Biochemist: The target is a DUF4242 domain-containing protein from Pseudomonadota.

Target sequence: MKKIFEIPVYNEEVREIVRAGRSHNTLEDSWADMHLIEIRAHTAGEAMEICRRKHPEKMGFVLGDAAESVA

Starting nanobody binder, numbered sequentially: AVQLQASGGGFVQPGGSLRLSCAASGFTSSIRAMGWFRQAPGKEREFVSYILLRFKFTWYEDSVKGRFTISRDNSKNTVYLQMNSLRAEDTATYYCAASGKDPYPTGEYDYWGQGTQVTVSS

Co-folded model of the target and the binder:
Amino acid sequence: MKKIFEIPVYNEEVREIVRAGRSHNTLEDSWADMHLIEIRAHTAGEAMEICRRKHPEKMGFVLGDAAESVA
Amino acid sequence: AVQLQASGGGFVQPGGSLRLSCAASGFTSSIRAMGWFRQAPGKEREFVSYILLRFKFTWYEDSVKGRFTISRDNSKNTVYLQMNSLRAEDTATYYCAASGKDPYPTGEYDYWGQGTQVTVSS
């Protein structure tokens, strides 16, 4: 049975560029702030893998731990 | 209710380091986030850092990022703020705070401790 996980995500490269008064070439400025991303998966590990594929660390994304949604 | 006890402040020269501690007691199972704020004389209280306990996720105000580190000792209901490369503008009373909700972006905090003074001067 799939569950809903929440994962905090932001982009460090975007944050640095926005702090310098500029915009990232391809990513929205809003990625300078943390977002809770919802991922449907069977386990926290699966949720993390799905999230990493959508938000690759090599592209500047920083991910926190997954937690199962309680509300 | 939750009580917070902040400690570890003092006098330090520019470039120096201090480690602040905030011990939580009481109904600590209700805490979802803990954080640090600071207030210099004549200024408004400003956000410094938080940790979201569910996610082991940390967040920092831009001027302290890379110099300050928030951490938690899971066994002690205690959070720490390691402050490195201190500057004169870091001089303030530092307050520990706790929230029963995940605060975003900095949110409102439900519980506040007494301040601990940090003074950076040559």

Structural biologist: All structures and binding outcomes here are computed predictions, not measurements.

Biochemist: Say we engineer W59Y into the binder. Gain, loss, or no real change in binding?

Structural biologist: A large predicted loss. In the parent, our best design so far, W59 of CDR2 lies against the target's Y10, R15 and D33. With tyrosine, the binder cannot be placed reliably, perhaps because one ring covers less of that patch than tryptophan's two. W59 stays.

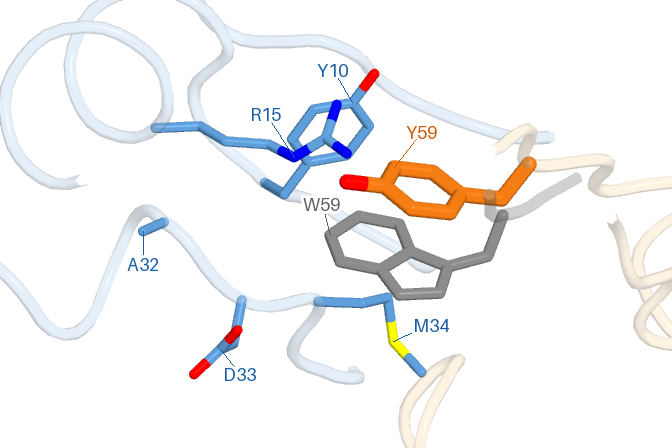
W59Y near target Y10, R15 and D33, with the old side chain gray, the new one orange and target residues blue. Dashes in these pictures mark polar contacts in a single prediction; the text follows the consensus of the predictions, so the two can differ.

Biochemist: Should the F55N design bind worse than the parent?

Structural biologist: Yes, it is predicted to be far worse. F55, also in CDR2, rests against the target's E6, P8, L36 and A67, while its backbone hydrogen-bonds to that of target D65. Asparagine gives no dependable binding mode. It could still make a backbone bond, so the likelier problem is losing the ring's broad surface.

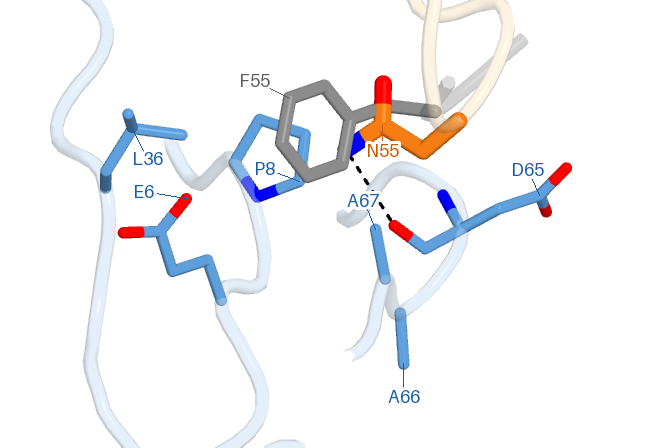
F55N beside target E6, P8, L36, D65 and A67.

Biochemist: Would K56T+F57L disrupt binding to the target?

Structural biologist: Yes, predicted binding is severely disrupted, leaving the new contacts uncertain. In the parent's CDR2, K56 leans on target D65, and F57 covers target P8, Y10 and M34. That largely nonpolar patch should suit an aromatic ring, but this design cannot separate the two mutations.

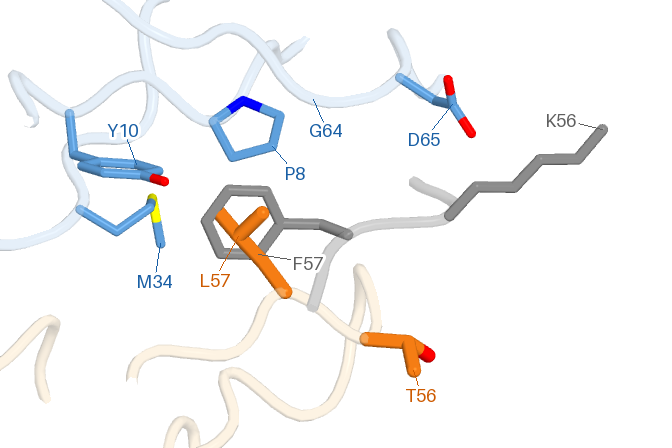
K56T+F57L with target P8, Y10, M34 and D65.

Biochemist: Does Y104W disrupt the binder's association with the target?

Structural biologist: Yes, association is predicted to weaken. Y104 in CDR3 touches target M34 and hydrogen-bonds to its backbone. Tryptophan is bulkier and lacks the hydroxyl, so it may not reproduce that arrangement, though the modelled complex is too uncertain to tell.

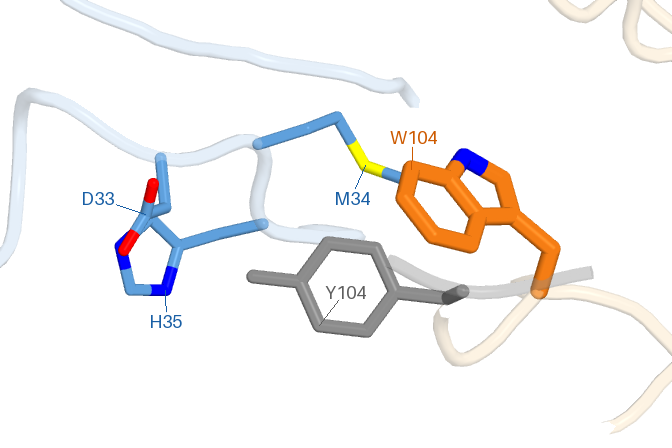
Y104W beside target D33, M34 and H35.

Biochemist: If the F55L+F57Y design were made, would it lose grip on the target?

Structural biologist: Yes, its grip is expected to loosen greatly, and no clear placement emerges. The parent's two phenylalanines share target P8, with F55 also reaching target L36 and A67, and F57 reaching target Y10 and M34. Leucine removes one ring and tyrosine adds a hydroxyl to the other. Either could spoil the fit.

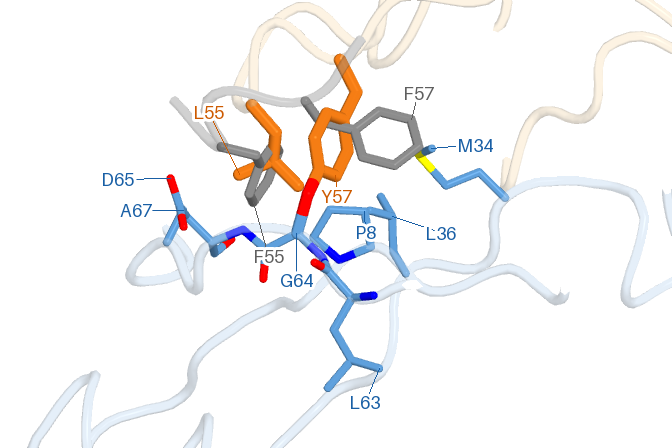
F55L+F57Y around target P8, M34, L36 and A67.

Biochemist: Should K56N+F57Q go into the affinity-maturation round?

Structural biologist: No, it is predicted to undermine binding badly. The parent's K56 meets target D65 and its F57 meets target P8, Y10 and M34, while this design has no trustworthy interface. Flexible, polar glutamine seems a poor substitute for a phenyl ring, although its effect is not isolated here.

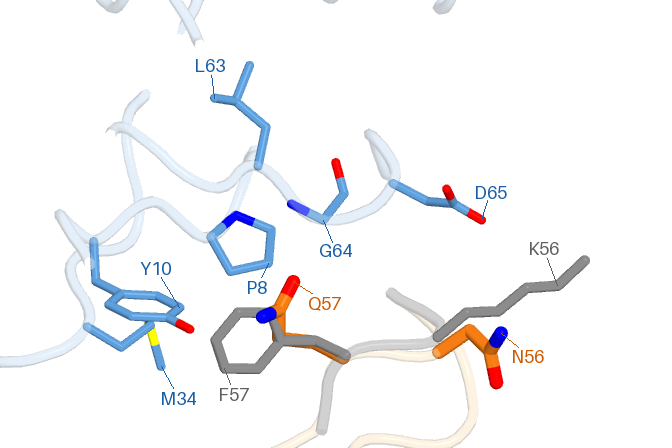
K56N+F57Q laid onto the parent's pose, near target P8, Y10, M34 and D65.

Biochemist: Say we put R32F into the binder. Gain, loss, or no real change?

Structural biologist: A large loss in computed binding. R32 in CDR1 only grazes target V70, yet with phenylalanine the binder's position becomes uncertain. The contacts do not explain this result.

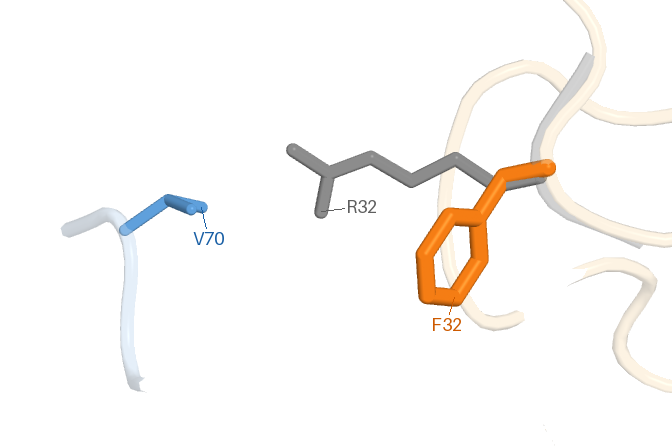
R32F laid onto the parent's pose, near target V70.

Biochemist: In deciding what to keep, should we expect R32H+F57Y to bind worse than the parent?

Structural biologist: Yes, far worse in the prediction, with no settled binding mode. It alters both R32, which brushes target V70, and F57, which sits on target P8, Y10 and M34. Both designs containing F57Y fare poorly, but each carries another mutation, so the hydroxyl cannot be singled out. The starting sequence remains the parent.

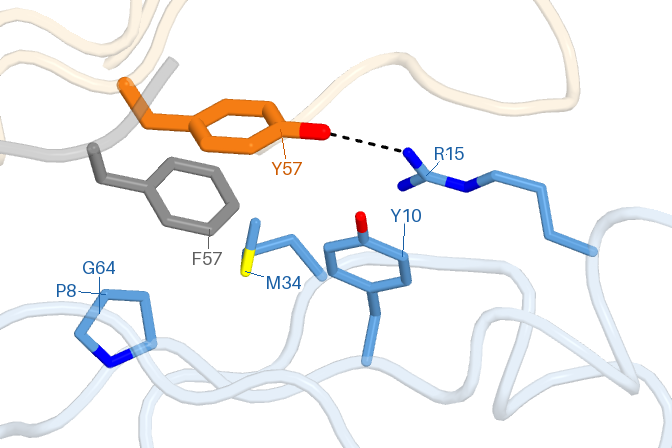
F57Y with target P8, Y10, R15 and M34.

Biochemist: Would F55Y disrupt binding?

Structural biologist: No, it enhances predicted binding. Y55 keeps the contacts with target E6, P8, L36 and A67 and the backbone bond to target D65, and adds a hydrogen bond to E6. Meanwhile, binder R54 loses its salt bridge to target E6, and binder K56 gains one to target D65. Tyrosine plausibly helps by preserving the ring while offering the nearby carboxylate a polar partner. This design becomes the parent.

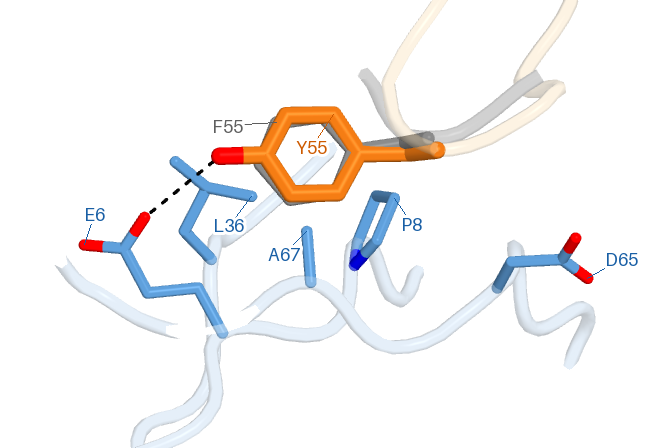
F55Y among target E6, P8, L36, D65 and A67.

Biochemist: Does Y55R disrupt association with the target?

Structural biologist: Yes, modelled association is heavily disrupted. Arginine might look like a good partner for the target's acidic E6 and D65, but it yields no convincing complex. Charge apparently cannot replace the fit of Y55's ring against target P8, L36 and A67.

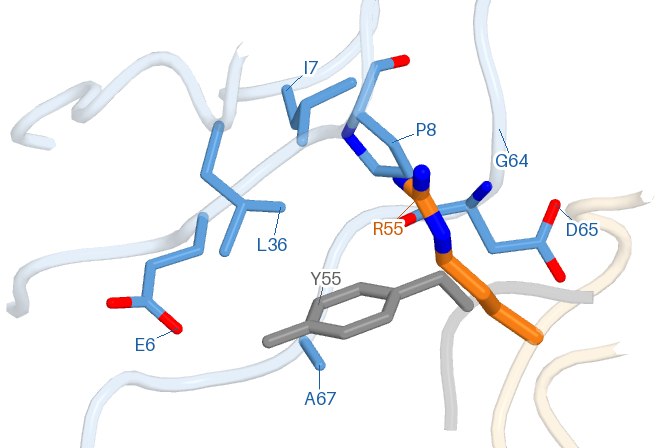
Y55R laid onto the parent's pose, with target E6, P8, L36 and D65.

Biochemist: Would a binder carrying R54L+Y55E lose its grip?

Structural biologist: Yes, its predicted grip loosens sharply, and its contacts are unresolved. In this parent, R54 of CDR2 lies along target A67 and hydrogen-bonds to the backbone of target E68, while Y55 bonds to target E6. Leucine's side chain cannot hydrogen-bond, and glutamate trades a ring for a negative charge beside acidic target residues. Both may contribute.

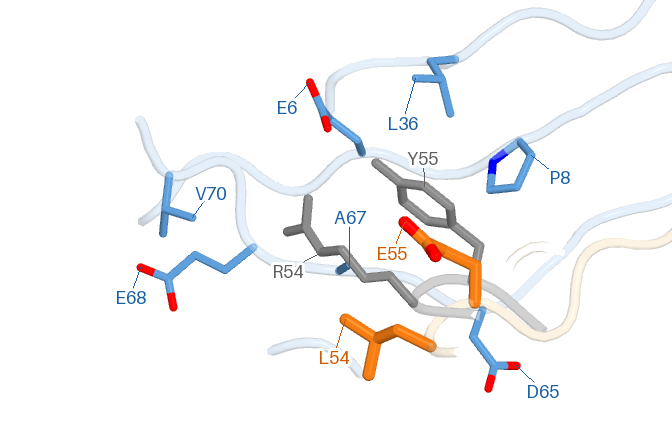
R54L+Y55E laid onto the parent's pose, near target E6, D65, A67 and E68.

Biochemist: Does W59Q+Y104I belong in affinity maturation?

Structural biologist: No, computed binding falls a long way. The parent's W59 presses against target Y10 and R15, and its Y104 against target M34. Replacing both leaves no reliable picture of the interface. Lost aromatic surface is a reasonable explanation, though each mutation's share is unknown.

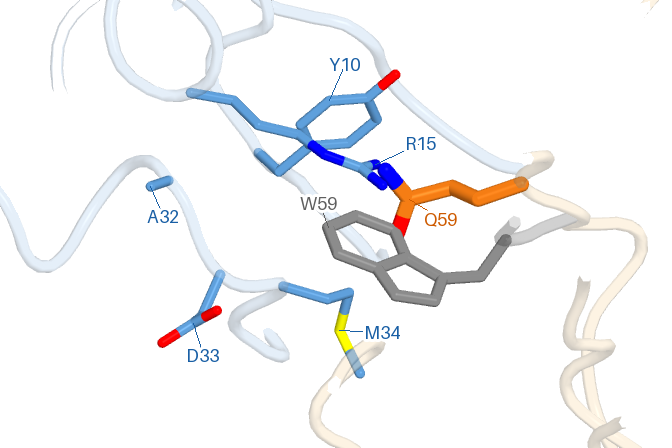
W59Q near target Y10, R15 and M34.

Biochemist: Suppose we introduce F57G. Gain, loss, or no real change?

Structural biologist: A large predicted loss, with no well-defined complex. Here position 57 changes alone. Glycine removes the whole side chain covering target P8, Y10 and M34, and may also make CDR2 floppier. The parent still carries only F55Y.

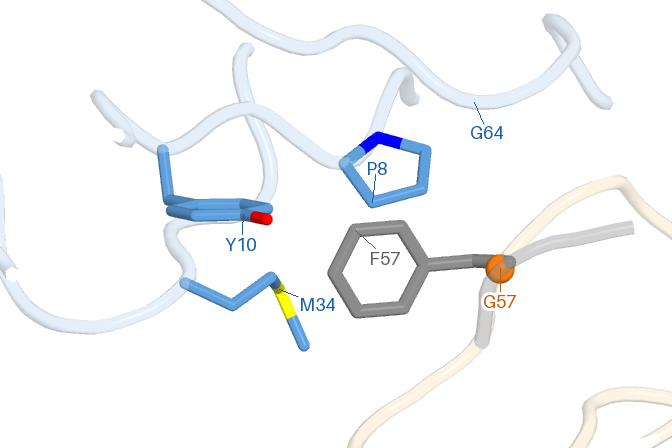
F57G laid onto the parent's pose, beside target P8, Y10, M34 and G64.

Biochemist: Should K56N+P103I bind worse than the parent?

Structural biologist: No, it is predicted to bind better, and both mutations carry forward. Binder K56 has a salt bridge to target D65, whereas N56 hardly reaches that residue. At position 103 in CDR3, neither proline nor isoleucine makes lasting contact with the target. The contacts do not explain the gain, and neither mutation can take sole credit. It does suggest that the salt bridge is dispensable, and that F57Q is the likelier problem in K56N+F57Q.

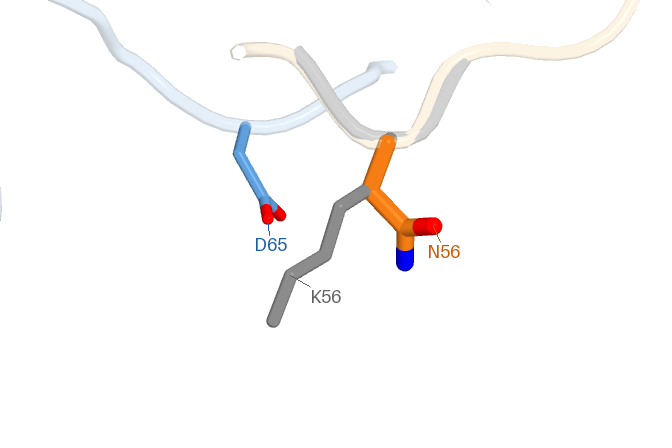
K56N beside target D65.

Biochemist: Would W59Y disrupt binding in this new parent?

Structural biologist: Yes, predicted binding again suffers greatly, but now the new contacts are visible. W59 spans target Y10, R15, D33 and M34. Y59 keeps the first two and hydrogen-bonds to target R15 and the backbone of target A32, but no longer rests on D33 or M34. The added bonds apparently do not repay the lost coverage, so tryptophan stays.

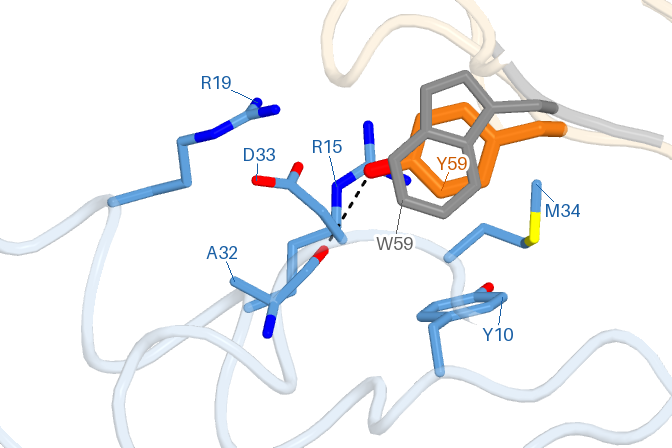
W59Y with target Y10, R15, A32, D33 and M34.

Biochemist: Does Y55H disrupt the binder's association with the target?

Structural biologist: No, association is strongly promoted in the prediction, making this the parent. H55 gives up tyrosine's hydrogen bond to target E6 and its contact with target L36. It still touches target E6, P8 and A67, keeps the backbone pairing with target D65, and adds another hydrogen bond to that residue's backbone. Elsewhere, binder L52 now meets target P8, and binder Y104 meets target H35.

A compact ring that can hydrogen-bond may let the surfaces settle together more closely. The gain comes despite binder D102 approaching target E6, a potentially repulsive pairing.

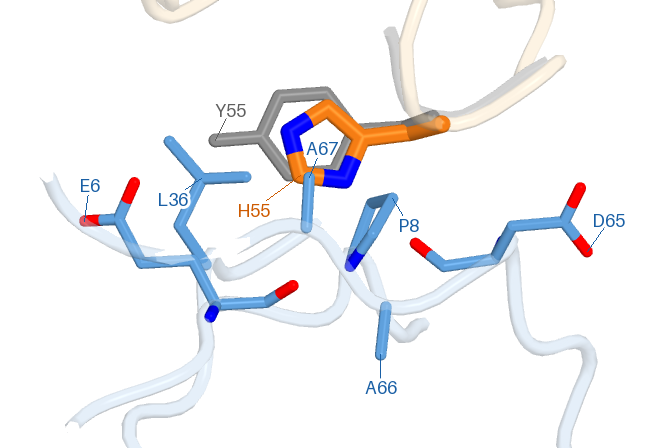
Y55H among target E6, P8, L36, D65 and A67.

Biochemist: If R54K+W59Q were made, would it lose grip?

Structural biologist: Yes, its grip is expected to be much looser, and its placement is unclear. Lysine keeps R54's charge but may not reproduce its contact with target A67 or its bond to the backbone of target E68. Glutamine removes W59's rings from target Y10, R15, D33 and M34. The W59Y results cast suspicion on position 59, but do not clear R54K.

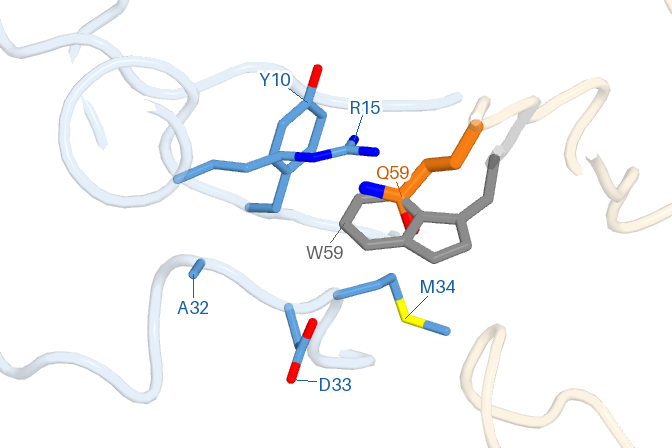
W59Q beside target Y10, R15, D33 and M34.

Biochemist: Should Y104G go into the affinity-maturation round?

Structural biologist: No, it greatly undermines predicted binding. In this parent, Y104 lies across target M34, H35 and L36 and hydrogen-bonds to the backbone of L36. Glycine retains only a glancing contact with M34, suggesting that the tyrosine side chain anchors CDR3 here. Y104 stays.

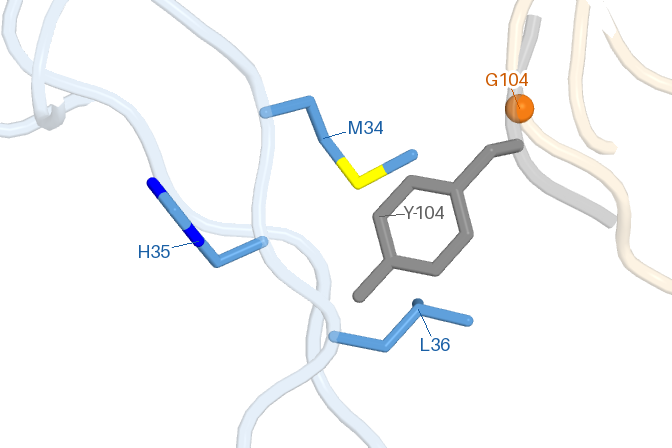
Y104G beside target M34, H35 and L36.

Biochemist: Which design is best overall?

Structural biologist: The one carrying F55H+K56N+P103I relative to the start. Its predicted binding is far better than the starting design's, and its interface is modelled with confidence.

Its sequence is: AVQLQASGGGFVQPGGSLRLSCAASGFTSSIRAMGWFRQAPGKEREFVSYILLRHNFTWYEDSVKGRFTISRDNSKNTVYLQMNSLRAEDTATYYCAASGKDIYPTGEYDYWGQGTQVTVSS

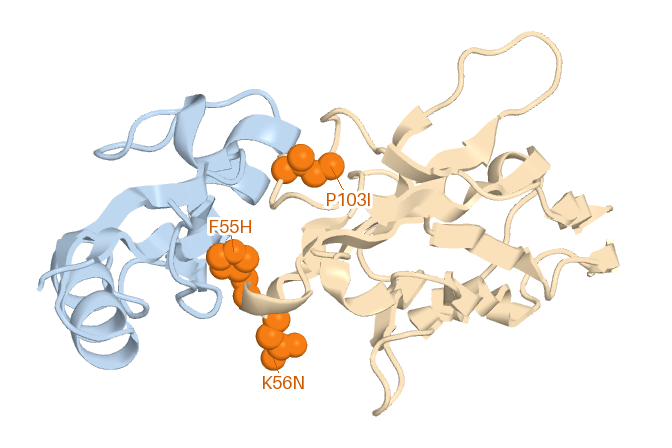
The final complex, with the target pale blue, the binder pale orange and the side chains of F55H+K56N+P103I as orange spheres.

Biochemist: What does this target want from a binder?

Structural biologist: The predictions favor aromatic side chains at binder positions 55, 57, 59 and 104, covering the target surface around P8, Y10 and M34. At 55, they favor a ring that can hydrogen-bond, with histidine ahead of tyrosine and tyrosine ahead of phenylalanine. They favor keeping phenylalanine at 57, tryptophan's broad face at 59, and tyrosine at 104 along target M34 to L36.

Polar contacts surround this core. Binder R54 bonds to the backbone of target E68. In the binder's framework, Y60's backbone bonds to target R15, D62 forms salt bridges with target R15 and R19, and K65 forms one with target E12, though no mutation tests those framework contacts. The predictions also favor keeping binder R32 and taking N56 and I103 together, for reasons the contacts leave open.

They argue against stripping away the rings, shrinking W59, enlarging Y104 to tryptophan, or putting arginine at 55 merely because acidic residues lie nearby. Added hydrogen bonds appear to pay off where a ring still fits the surface beneath it.